Client: The target is a NUDIX domain-containing protein from Halomonas, possibly just one domain of it: MSIHEEEEVKPIPAVAAALVHQDRVLTIRRRNPPNAGMLALPGGRLEPGETLFEAARRELYEETGLTAGPERVLTAIDQLQHDEKGRLLSHYVIVVVSCRWTGGNAMAGDDASEMLWLDERQVREEPDLCASARRVALLLLEPQAIR

My starting design is an antibody Fv: VH: QVQLQESGPGLVKPSETLSLTCTVSGGSISSSNDNWGWIRQPPGKGLEWIGSIYHTGATRYNPSLKSRVTISVDTSKNQFSLKMNSMTAADTAVYYCARFRLTSASPSSPSPGKLDAYWGQGTLVTVSS VL: QSALTQPPSVSGAPGQRVAISCTGSSANVGDTLYAHWYQQLPRTAPKLLIYGNSRRPSGVPDRFSGSQSGTSASLVITGLQPEDEADYFCQSLDEKLSMRVFGTGTKVTVL

Structure prediction before any mutation:
Amino acid sequence: MSIHEEEEVKPIPAVAAALVHQDRVLTIRRRNPPNAGMLALPGGRLEPGETLFEAARRELYEETGLTAGPERVLTAIDQLQHDEKGRLLSHYVIVVVSCRWTGGNAMAGDDASEMLWLDERQVREEPDLCASARRVALLLLEPQAIR
Amino acid sequence: QVQLQESGPGLVKPSETLSLTCTVSGGSISSSNDNWGWIRQPPGKGLEWIGSIYHTGATRYNPSLKSRVTISVDTSKNQFSLKMNSMTAADTAVYYCARFRLTSASPSSPSPGKLDAYWGQGTLVTVSS
Amino acid sequence: QSALTQPPSVSGAPGQRVAISCTGSSANVGDTLYAHWYQQLPRTAPKLLIYGNSRRPSGVPDRFSGSQSGTSASLVITGLQPEDEADYFCQSLDEKLSMRVFGTGTKVTVL
Repeated sequence: MSIHEEEEVKPIPAVAAALVHQDRVLTIRRRNPPNAGMLALPGGRLEPGETLFEAARRELYEETGLTAGPERVLTAIDQLQHDEKGRLLSHYVIVVVSCRWTGGNAMAGDDASEMLWLDERQVREEPDLCASARRVALLLLEPQAIR
Repeated sequence: QVQLQESGPGLVKPSETLSLTCTVSGGSISSSNDNWGWIRQPPGKGLEWIGSIYHTGATRYNPSLKSRVTISVDTSKNQFSLKMNSMTAADTAVYYCARFRLTSASPSSPSPGKLDAYWGQGTLVTVSS
Repeated sequence: QSALTQPPSVSGAPGQRVAISCTGSSANVGDTLYAHWYQQLPRTAPKLLIYGNSRRPSGVPDRFSGSQSGTSASLVITGLQPEDEADYFCQSLDEKLSMRVFGTGTKVTVL
């Protein structure tokens, strides 16, 4: 860390794939910092020229080996990370895209150490599930208010 | 059946570093859904979560202890370890290692996910001159 | 900081019903508490008794039950037996800190 680093932290557009199948949401355990060991939805930055749906399909396949049909934009999330002095380290704008599983062979990619399918109770109980991923998963899995 | 055994010194002088090791047998520390934790209990008092580690080396710590705690894993020895610096009398406690396992619900599996927690026997660490 | 509050002790005669509360703040556990319960017999490690508010692991008698309302959870022991004399701890998640938080503990005495 350098106090002379005159960063310009800019908002970065990204997507997350919300894949729900049989009342379970797909999560991946992050391999790399800053959130190594945390469970999150598959996702990553948009590439130049990609639509949100194309990015969601690509990131899902790259991280999990699964193919999916993107269906709709569910929500957008601000993901801000600050250091202990309150200085902004990163800023992501993450568009969450719902997806339907269509095939593929499950295989953890380079950015994920493992894949977990979580039901509603596990989503509520798992301390290492990212808070934003938990909120999205509950939106999709809660029986009464969600669908 | 998995078994966890804490090992290390039972007596530590003030200001010194505690070093404990948890040896896992009857199972693999490299299991992907296992969270390997350290918890302590001062005599006659409640339980305090210290932190945890995954087999990949990813760690999480109780923020009130983070500045003086390091948790590490050695998958080749099937062990994980706790170091806690700057020990004081307030750190006298029984120290437990534990496995918290979340069974993933597969879309092809009819069973719901389950939580499992298995603790070692604990080791008393006294901080005294 | 983050804590789950339990009564320090409860007591009952054999055959009676006792209840143990576990209360968190909304800042600690959100709007809904998902609690796990551990039984700690004297001089032993804690053993998982209830998970996810109300689920019993294999081997736990059905006289142990759990429930939740808002940020409070309850463990109920019916048909109290002498071997139930132990310390009982709830445990939940502090979502903001992504850490496990244990309750203050309740000693159950069988009279």

Where does it sit?

Consultant: Binding effects are judged from computed structures, so every pose and outcome here is a prediction, not a measurement. Binder residues carry HC or LC, for heavy or light chain, numbered sequentially along each. Unlabelled residues are the target's.

HC CDR-H3 lies against strand residues Arg24, Leu116 and Trp117 and reaches helical Gln122, while CDR-H2 meets Arg29, Met38 and Asp128. The LC covers a charged helix bearing Arg121, Arg124 and Glu125, then loop residue Pro127 and nearby Arg134.

Client: What does HC Ala105Leu do in CDR-H3?

Consultant: It is predicted to strengthen binding. Alanine only grazes Arg24, Trp117 and Asp119. Leucine rests against Arg24, Asp119 and Gln122, and its backbone hydrogen-bonds to that of Trp117. The longer side chain probably fills space along these polar residues' carbon stems. HC Tyr54 also gains contact with Gly37. The edit carries forward.

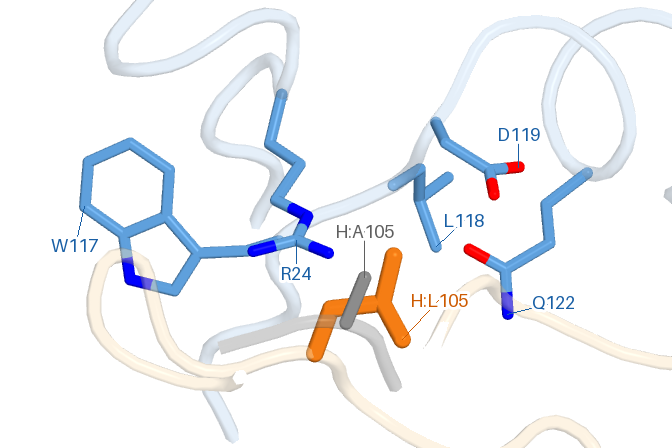
HC Ala105Leu near Arg24, Trp117, Asp119 and Gln122, with the old side chain gray, the new one orange and target residues blue. These views use one predicted model apiece and draw its polar contacts as dashes; the text follows the consensus of the predictions, so the two can differ.

Client: And next door, HC Ser106Asn?

Consultant: Predicted binding is about the same. Serine brushes Arg24 and Trp117, and asparagine only Arg24. Neither polar side chain seems to contribute much, and serine stays.

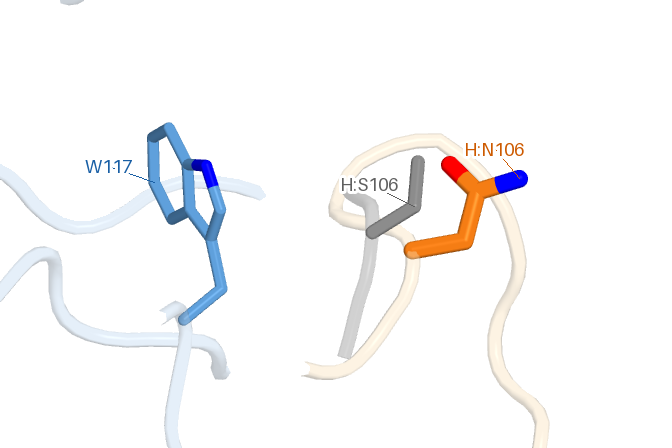
HC Ser106Asn beside Trp117.

Client: What about HC Leu105Pro?

Consultant: That is predicted to weaken binding. Proline still meets Arg24 but loses Asp119, Gln122 and the backbone bond to Trp117. It is shorter and has no amide hydrogen to donate, which could explain both kinds of loss. Leucine stays.

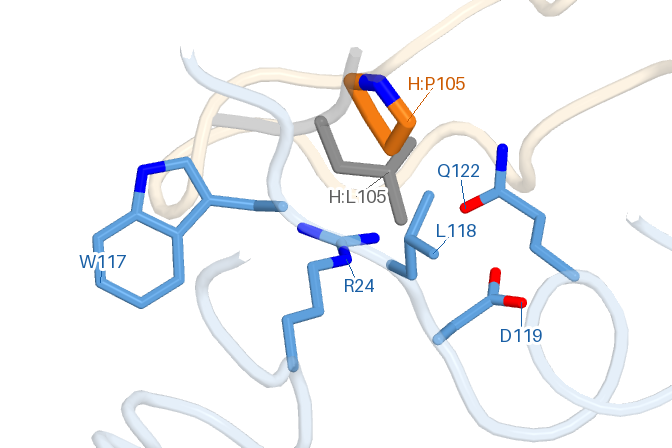
HC Leu105Pro with Arg24, Trp117, Asp119 and Gln122.

Client: Suppose CDR-H3 takes HC Leu105Phe/Pro112Tyr?

Consultant: The pair is predicted to weaken binding sharply, and is dropped. HC Leu105 had fitted against the target, with HC Pro112 skimming Arg24 and Asp119, but the variant cannot be placed reliably. The rings may crowd the loop, though neither can be singled out.

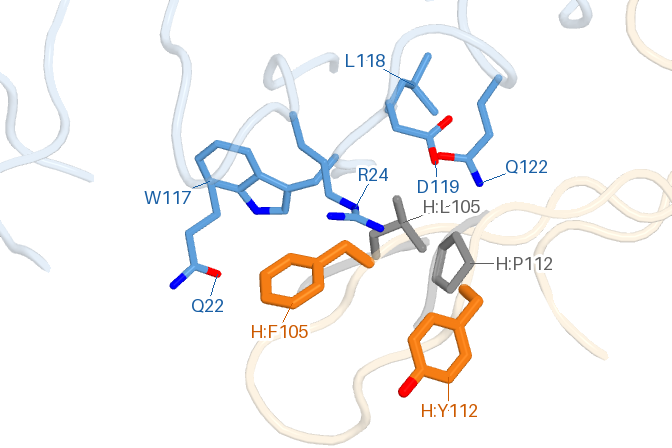
HC Leu105Phe/Pro112Tyr around Arg24, Trp117 and Asp119.

Client: How does HC Asn35Arg/Gly113Trp fare, in CDR-H1 and CDR-H3?

Consultant: Predicted binding hardly moves. The arginine turns a faint contact with Asp128 into a salt bridge, but approaches the like charge of Arg29. The tryptophan gives up glycine's backbone bond to Asp119 and just brushes Arg121. Elsewhere, LC Thr32 gains Arg135 and HC Ala58 loses Ala36. Gains and losses may cancel, and neither edit is kept.

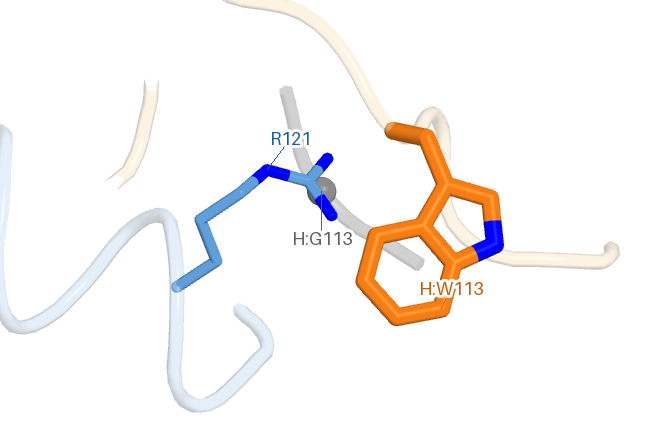
HC Gly113Trp near Arg121, with the old binder laid onto the new pose.

Client: And HC Ser104Thr/Leu105Pro?

Consultant: Together they are predicted to weaken binding greatly. Both original residues hydrogen-bond to the Trp117 backbone, and HC Ser104 also lies against Leu116. The variant has no dependable pose. Proline alone costs less, so threonine's branch may add strain, at least beside proline. Both are discarded.

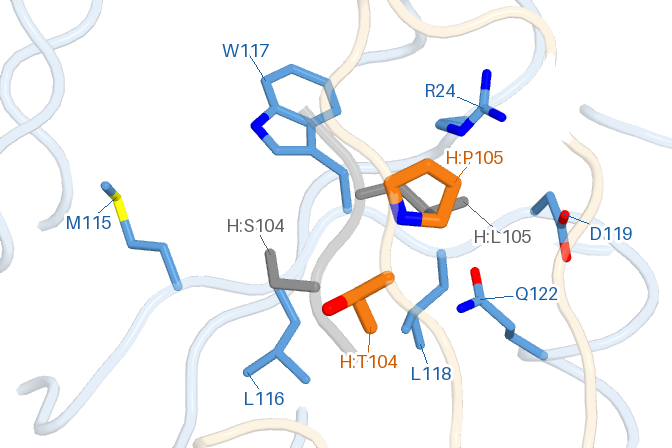
HC Ser104Thr/Leu105Pro alongside Leu116, Trp117 and Asp119.

Client: In CDR-L3, what does LC Leu93Glu do?

Consultant: It is predicted to weaken binding severely. Leucine sits against Pro127, whereas with glutamate the pose is uncertain. A charge probably suits that nonpolar ring poorly, especially with acidic Glu125 and Glu126 nearby. Leucine remains.

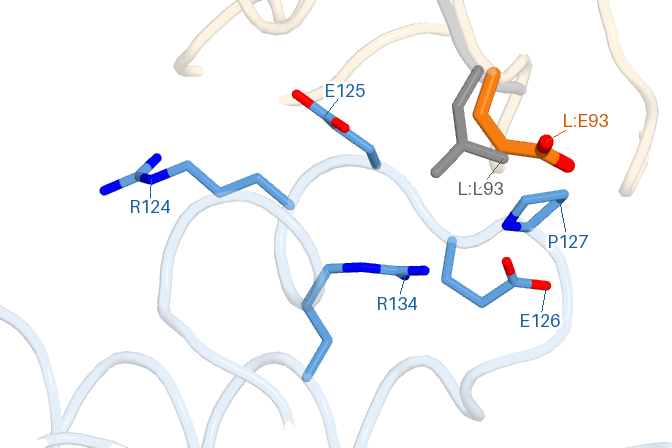
LC Leu93Glu near Glu125, Glu126 and Pro127, with the variant laid onto the earlier design's pose.

Client: What about HC Ser106Leu?

Consultant: This edit is predicted to weaken binding considerably and is set aside. Serine's light touches on Arg24 and Trp117 give way to no consistent contact. So small a loss doesn't explain the result. Since asparagine is tolerated, the loop may prefer a polar residue here.

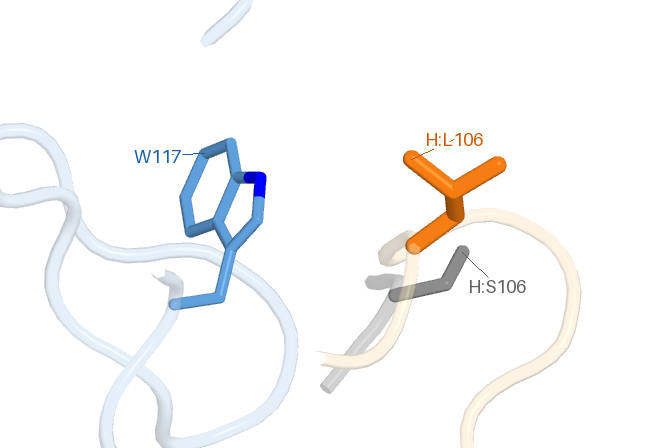
HC Ser106Leu beside Trp117.

Client: How about LC Tyr34Trp/Leu93Tyr, in CDR-L1 and CDR-L3?

Consultant: They are predicted to weaken binding by a wide margin. LC Tyr34 lies across Arg121, Arg124 and Glu125, while tryptophan retains only Arg124. The new tyrosine keeps Pro127 and hydrogen-bonds to its backbone, and HC Ser32 gains a backbone bond to Arg29. Poorer fit along the helix may outweigh those gains, but the edits' effects can't be separated. Neither stays.

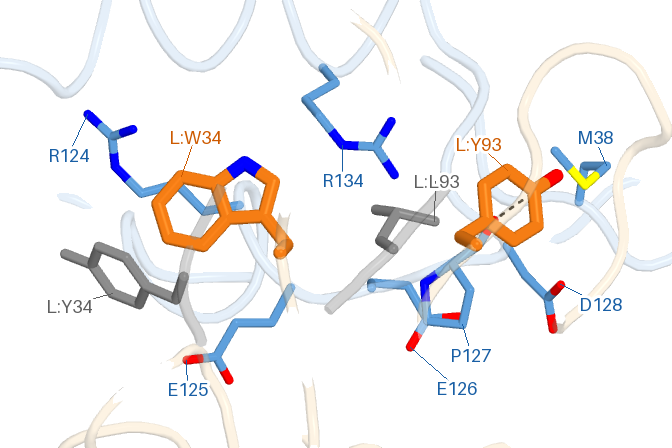
LC Tyr34Trp/Leu93Tyr with Arg124, Glu125 and Pro127.

Client: And HC Gly113His with LC Arg100Ser?

Consultant: That combination is predicted to weaken binding heavily, so it goes no further. The glycine had a backbone bond to Asp119, and the CDR-L3 arginine leaned on Pro127. Now no trustworthy pose emerges. The variant with HC Trp113 held up, so bulk there is not an obvious cause. Losing the arginine may matter, but that is untested alone.

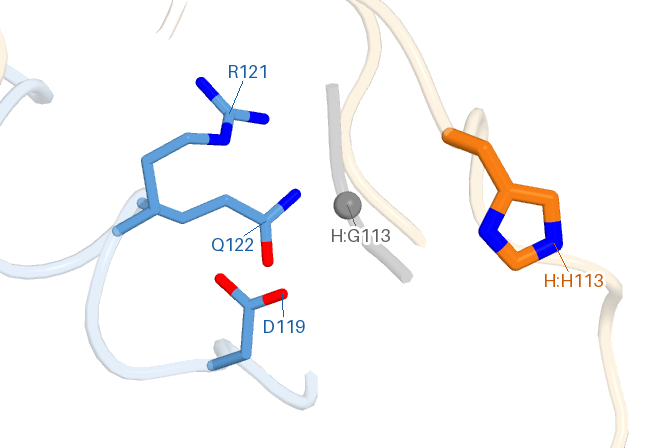
HC Gly113His near Asp119, Arg121 and Gln122, with the variant laid onto the earlier design's pose.

Client: What happens with HC His55Tyr/Leu115Tyr?

Consultant: This variant is predicted to strengthen binding and becomes the best design so far. The contacts don't show why. HC position 55, in CDR-H2, has no stable target contact either way, and HC position 115, in CDR-H3, only grazes Glu125 before and after. Either tyrosine might support its loop's shape.

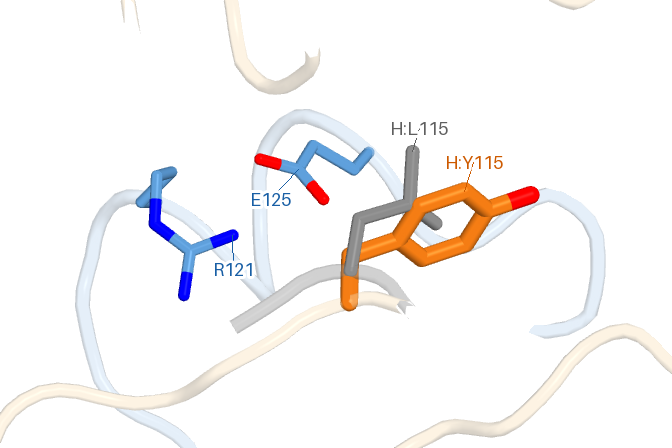
HC Leu115Tyr near Arg121 and Glu125.

Client: And LC Thr32Gly/Leu33Ile in CDR-L1?

Consultant: These are predicted to strengthen binding, and both join the best design so far. Threonine merely brushes Arg124, whereas glycine forms a backbone hydrogen bond with it. Isoleucine adds a light touch on Arg124 where leucine had nothing steady. Glycine's flexibility may let the loop settle closer, though the credit belongs to the pair.

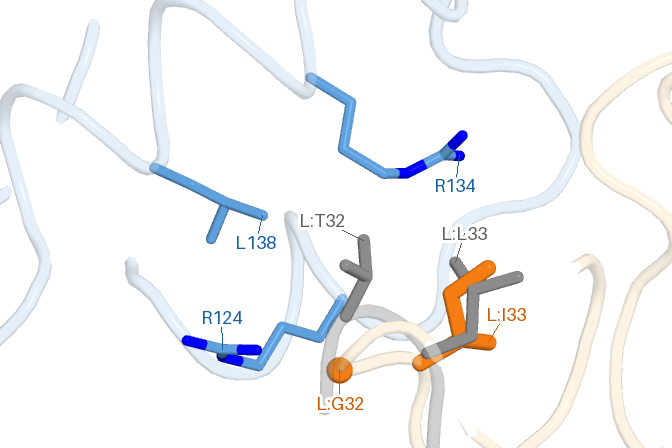
LC Thr32Gly/Leu33Ile with Arg124, Arg134 and Leu138.

Client: What if LC Tyr34Phe removes just a hydroxyl?

Consultant: It is predicted to weaken binding drastically. Tyrosine lies against Arg121 and Arg124, bonded backbone to backbone with the latter. Phenylalanine leaves the pose unresolved. The hydroxyl may suit this charged surface, although that backbone bond doesn't directly need it. Tyrosine stays.

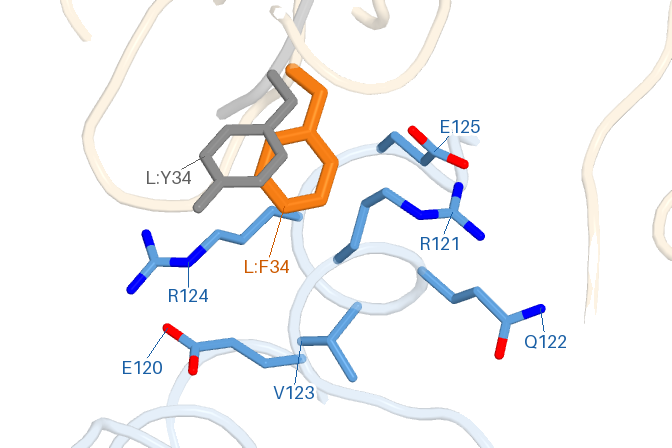
LC Tyr34Phe near Arg121, Arg124 and Glu125, with the variant laid onto the earlier design's pose.

Client: And LC Tyr34Phe/Glu95Asp?

Consultant: This too is predicted to weaken binding greatly and is not kept. Phenylalanine still meets Arg121 and Arg124, but the backbone bond disappears. In CDR-L3, the shorter aspartate preserves the Arg134 salt bridge while losing glutamate's snug fit against Ala131 and Arg134. LC Gly52 loses its backbone bond to Glu125, and HC Leu105 picks up Gln122. Phenylalanine is costly alone, so aspartate's share is unclear.

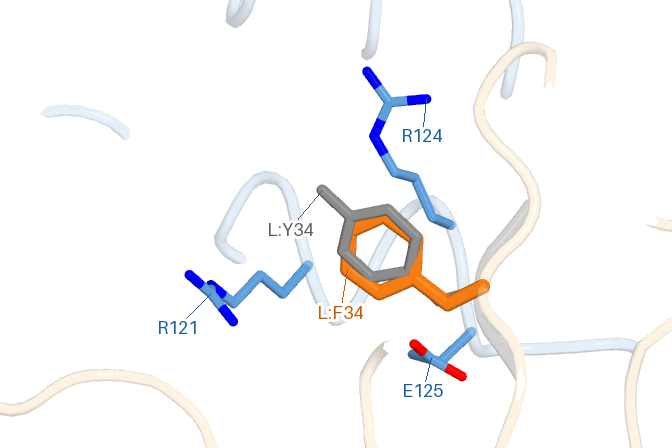
LC Tyr34Phe with Arg121, Arg124 and Glu125.

Client: What does HC Thr103Ile do in CDR-H3?

Consultant: It leaves predicted binding essentially unchanged. Both residues hydrogen-bond to Gln122 through the backbone, which probably explains the tolerance. HC Leu102 loses Glu126 and HC Pro107 loses Trp101, without evident cost. Threonine is retained.

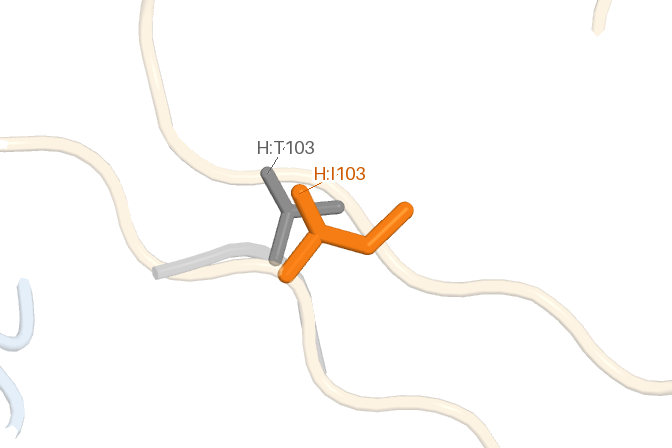
HC Thr103Ile, with no target residue close enough to be drawn.

Client: Which design comes out best?

Consultant: The one combining HC His55Tyr/Ala105Leu/Leu115Tyr with LC Thr32Gly/Leu33Ile. It is predicted to bind far more strongly than the start, with a confidently modelled interface. Its sequence is: VH: QVQLQESGPGLVKPSETLSLTCTVSGGSISSSNDNWGWIRQPPGKGLEWIGSIYYTGATRYNPSLKSRVTISVDTSKNQFSLKMNSMTAADTAVYYCARFRLTSLSPSSPSPGKYDAYWGQGTLVTVSS VL: QSALTQPPSVSGAPGQRVAISCTGSSANVGDGIYAHWYQQLPRTAPKLLIYGNSRRPSGVPDRFSGSQSGTSASLVITGLQPEDEADYFCQSLDEKLSMRVFGTGTKVTVL

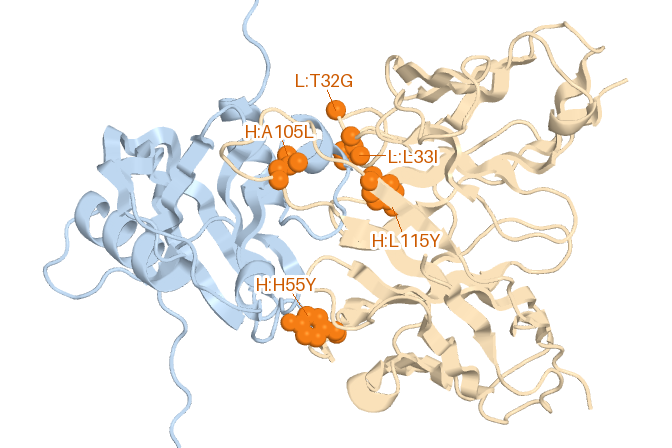
The whole final complex, with the target pale blue, the binder pale orange and side chains that differ from the start as orange spheres.

Client: So what does this target want from a binder?

Consultant: The predictions favor close fit and backbone hydrogen bonds along the Arg121 to Glu125 helix, with tyrosine at LC 34 and the LC Gly32/Ile33 pair. Around Pro127 they favor nonpolar LC Leu93, alongside LC Arg100, with acidic LC Glu95 reaching Arg134.

HC Tyr54 engages Arg29 and Asp128, while HC Leu102 and HC Pro107 cover Leu116, Leu118 and Trp117, though none of those binder positions is varied here. Leucine is the preferred residue tried at HC 105, even though it is not a main contact in the final model. HC 106 suits serine or asparagine, HC 103 accepts threonine or isoleucine, and the HC Tyr55/Tyr115 pair seems to help indirectly.

The predictions argue against proline at HC 105, leucine at HC 106, glutamate at LC 93 and phenylalanine at LC 34. The aromatic pairs HC Phe105/Tyr112 and LC Trp34/Tyr93 also look best avoided, as does HC His113 with LC Ser100.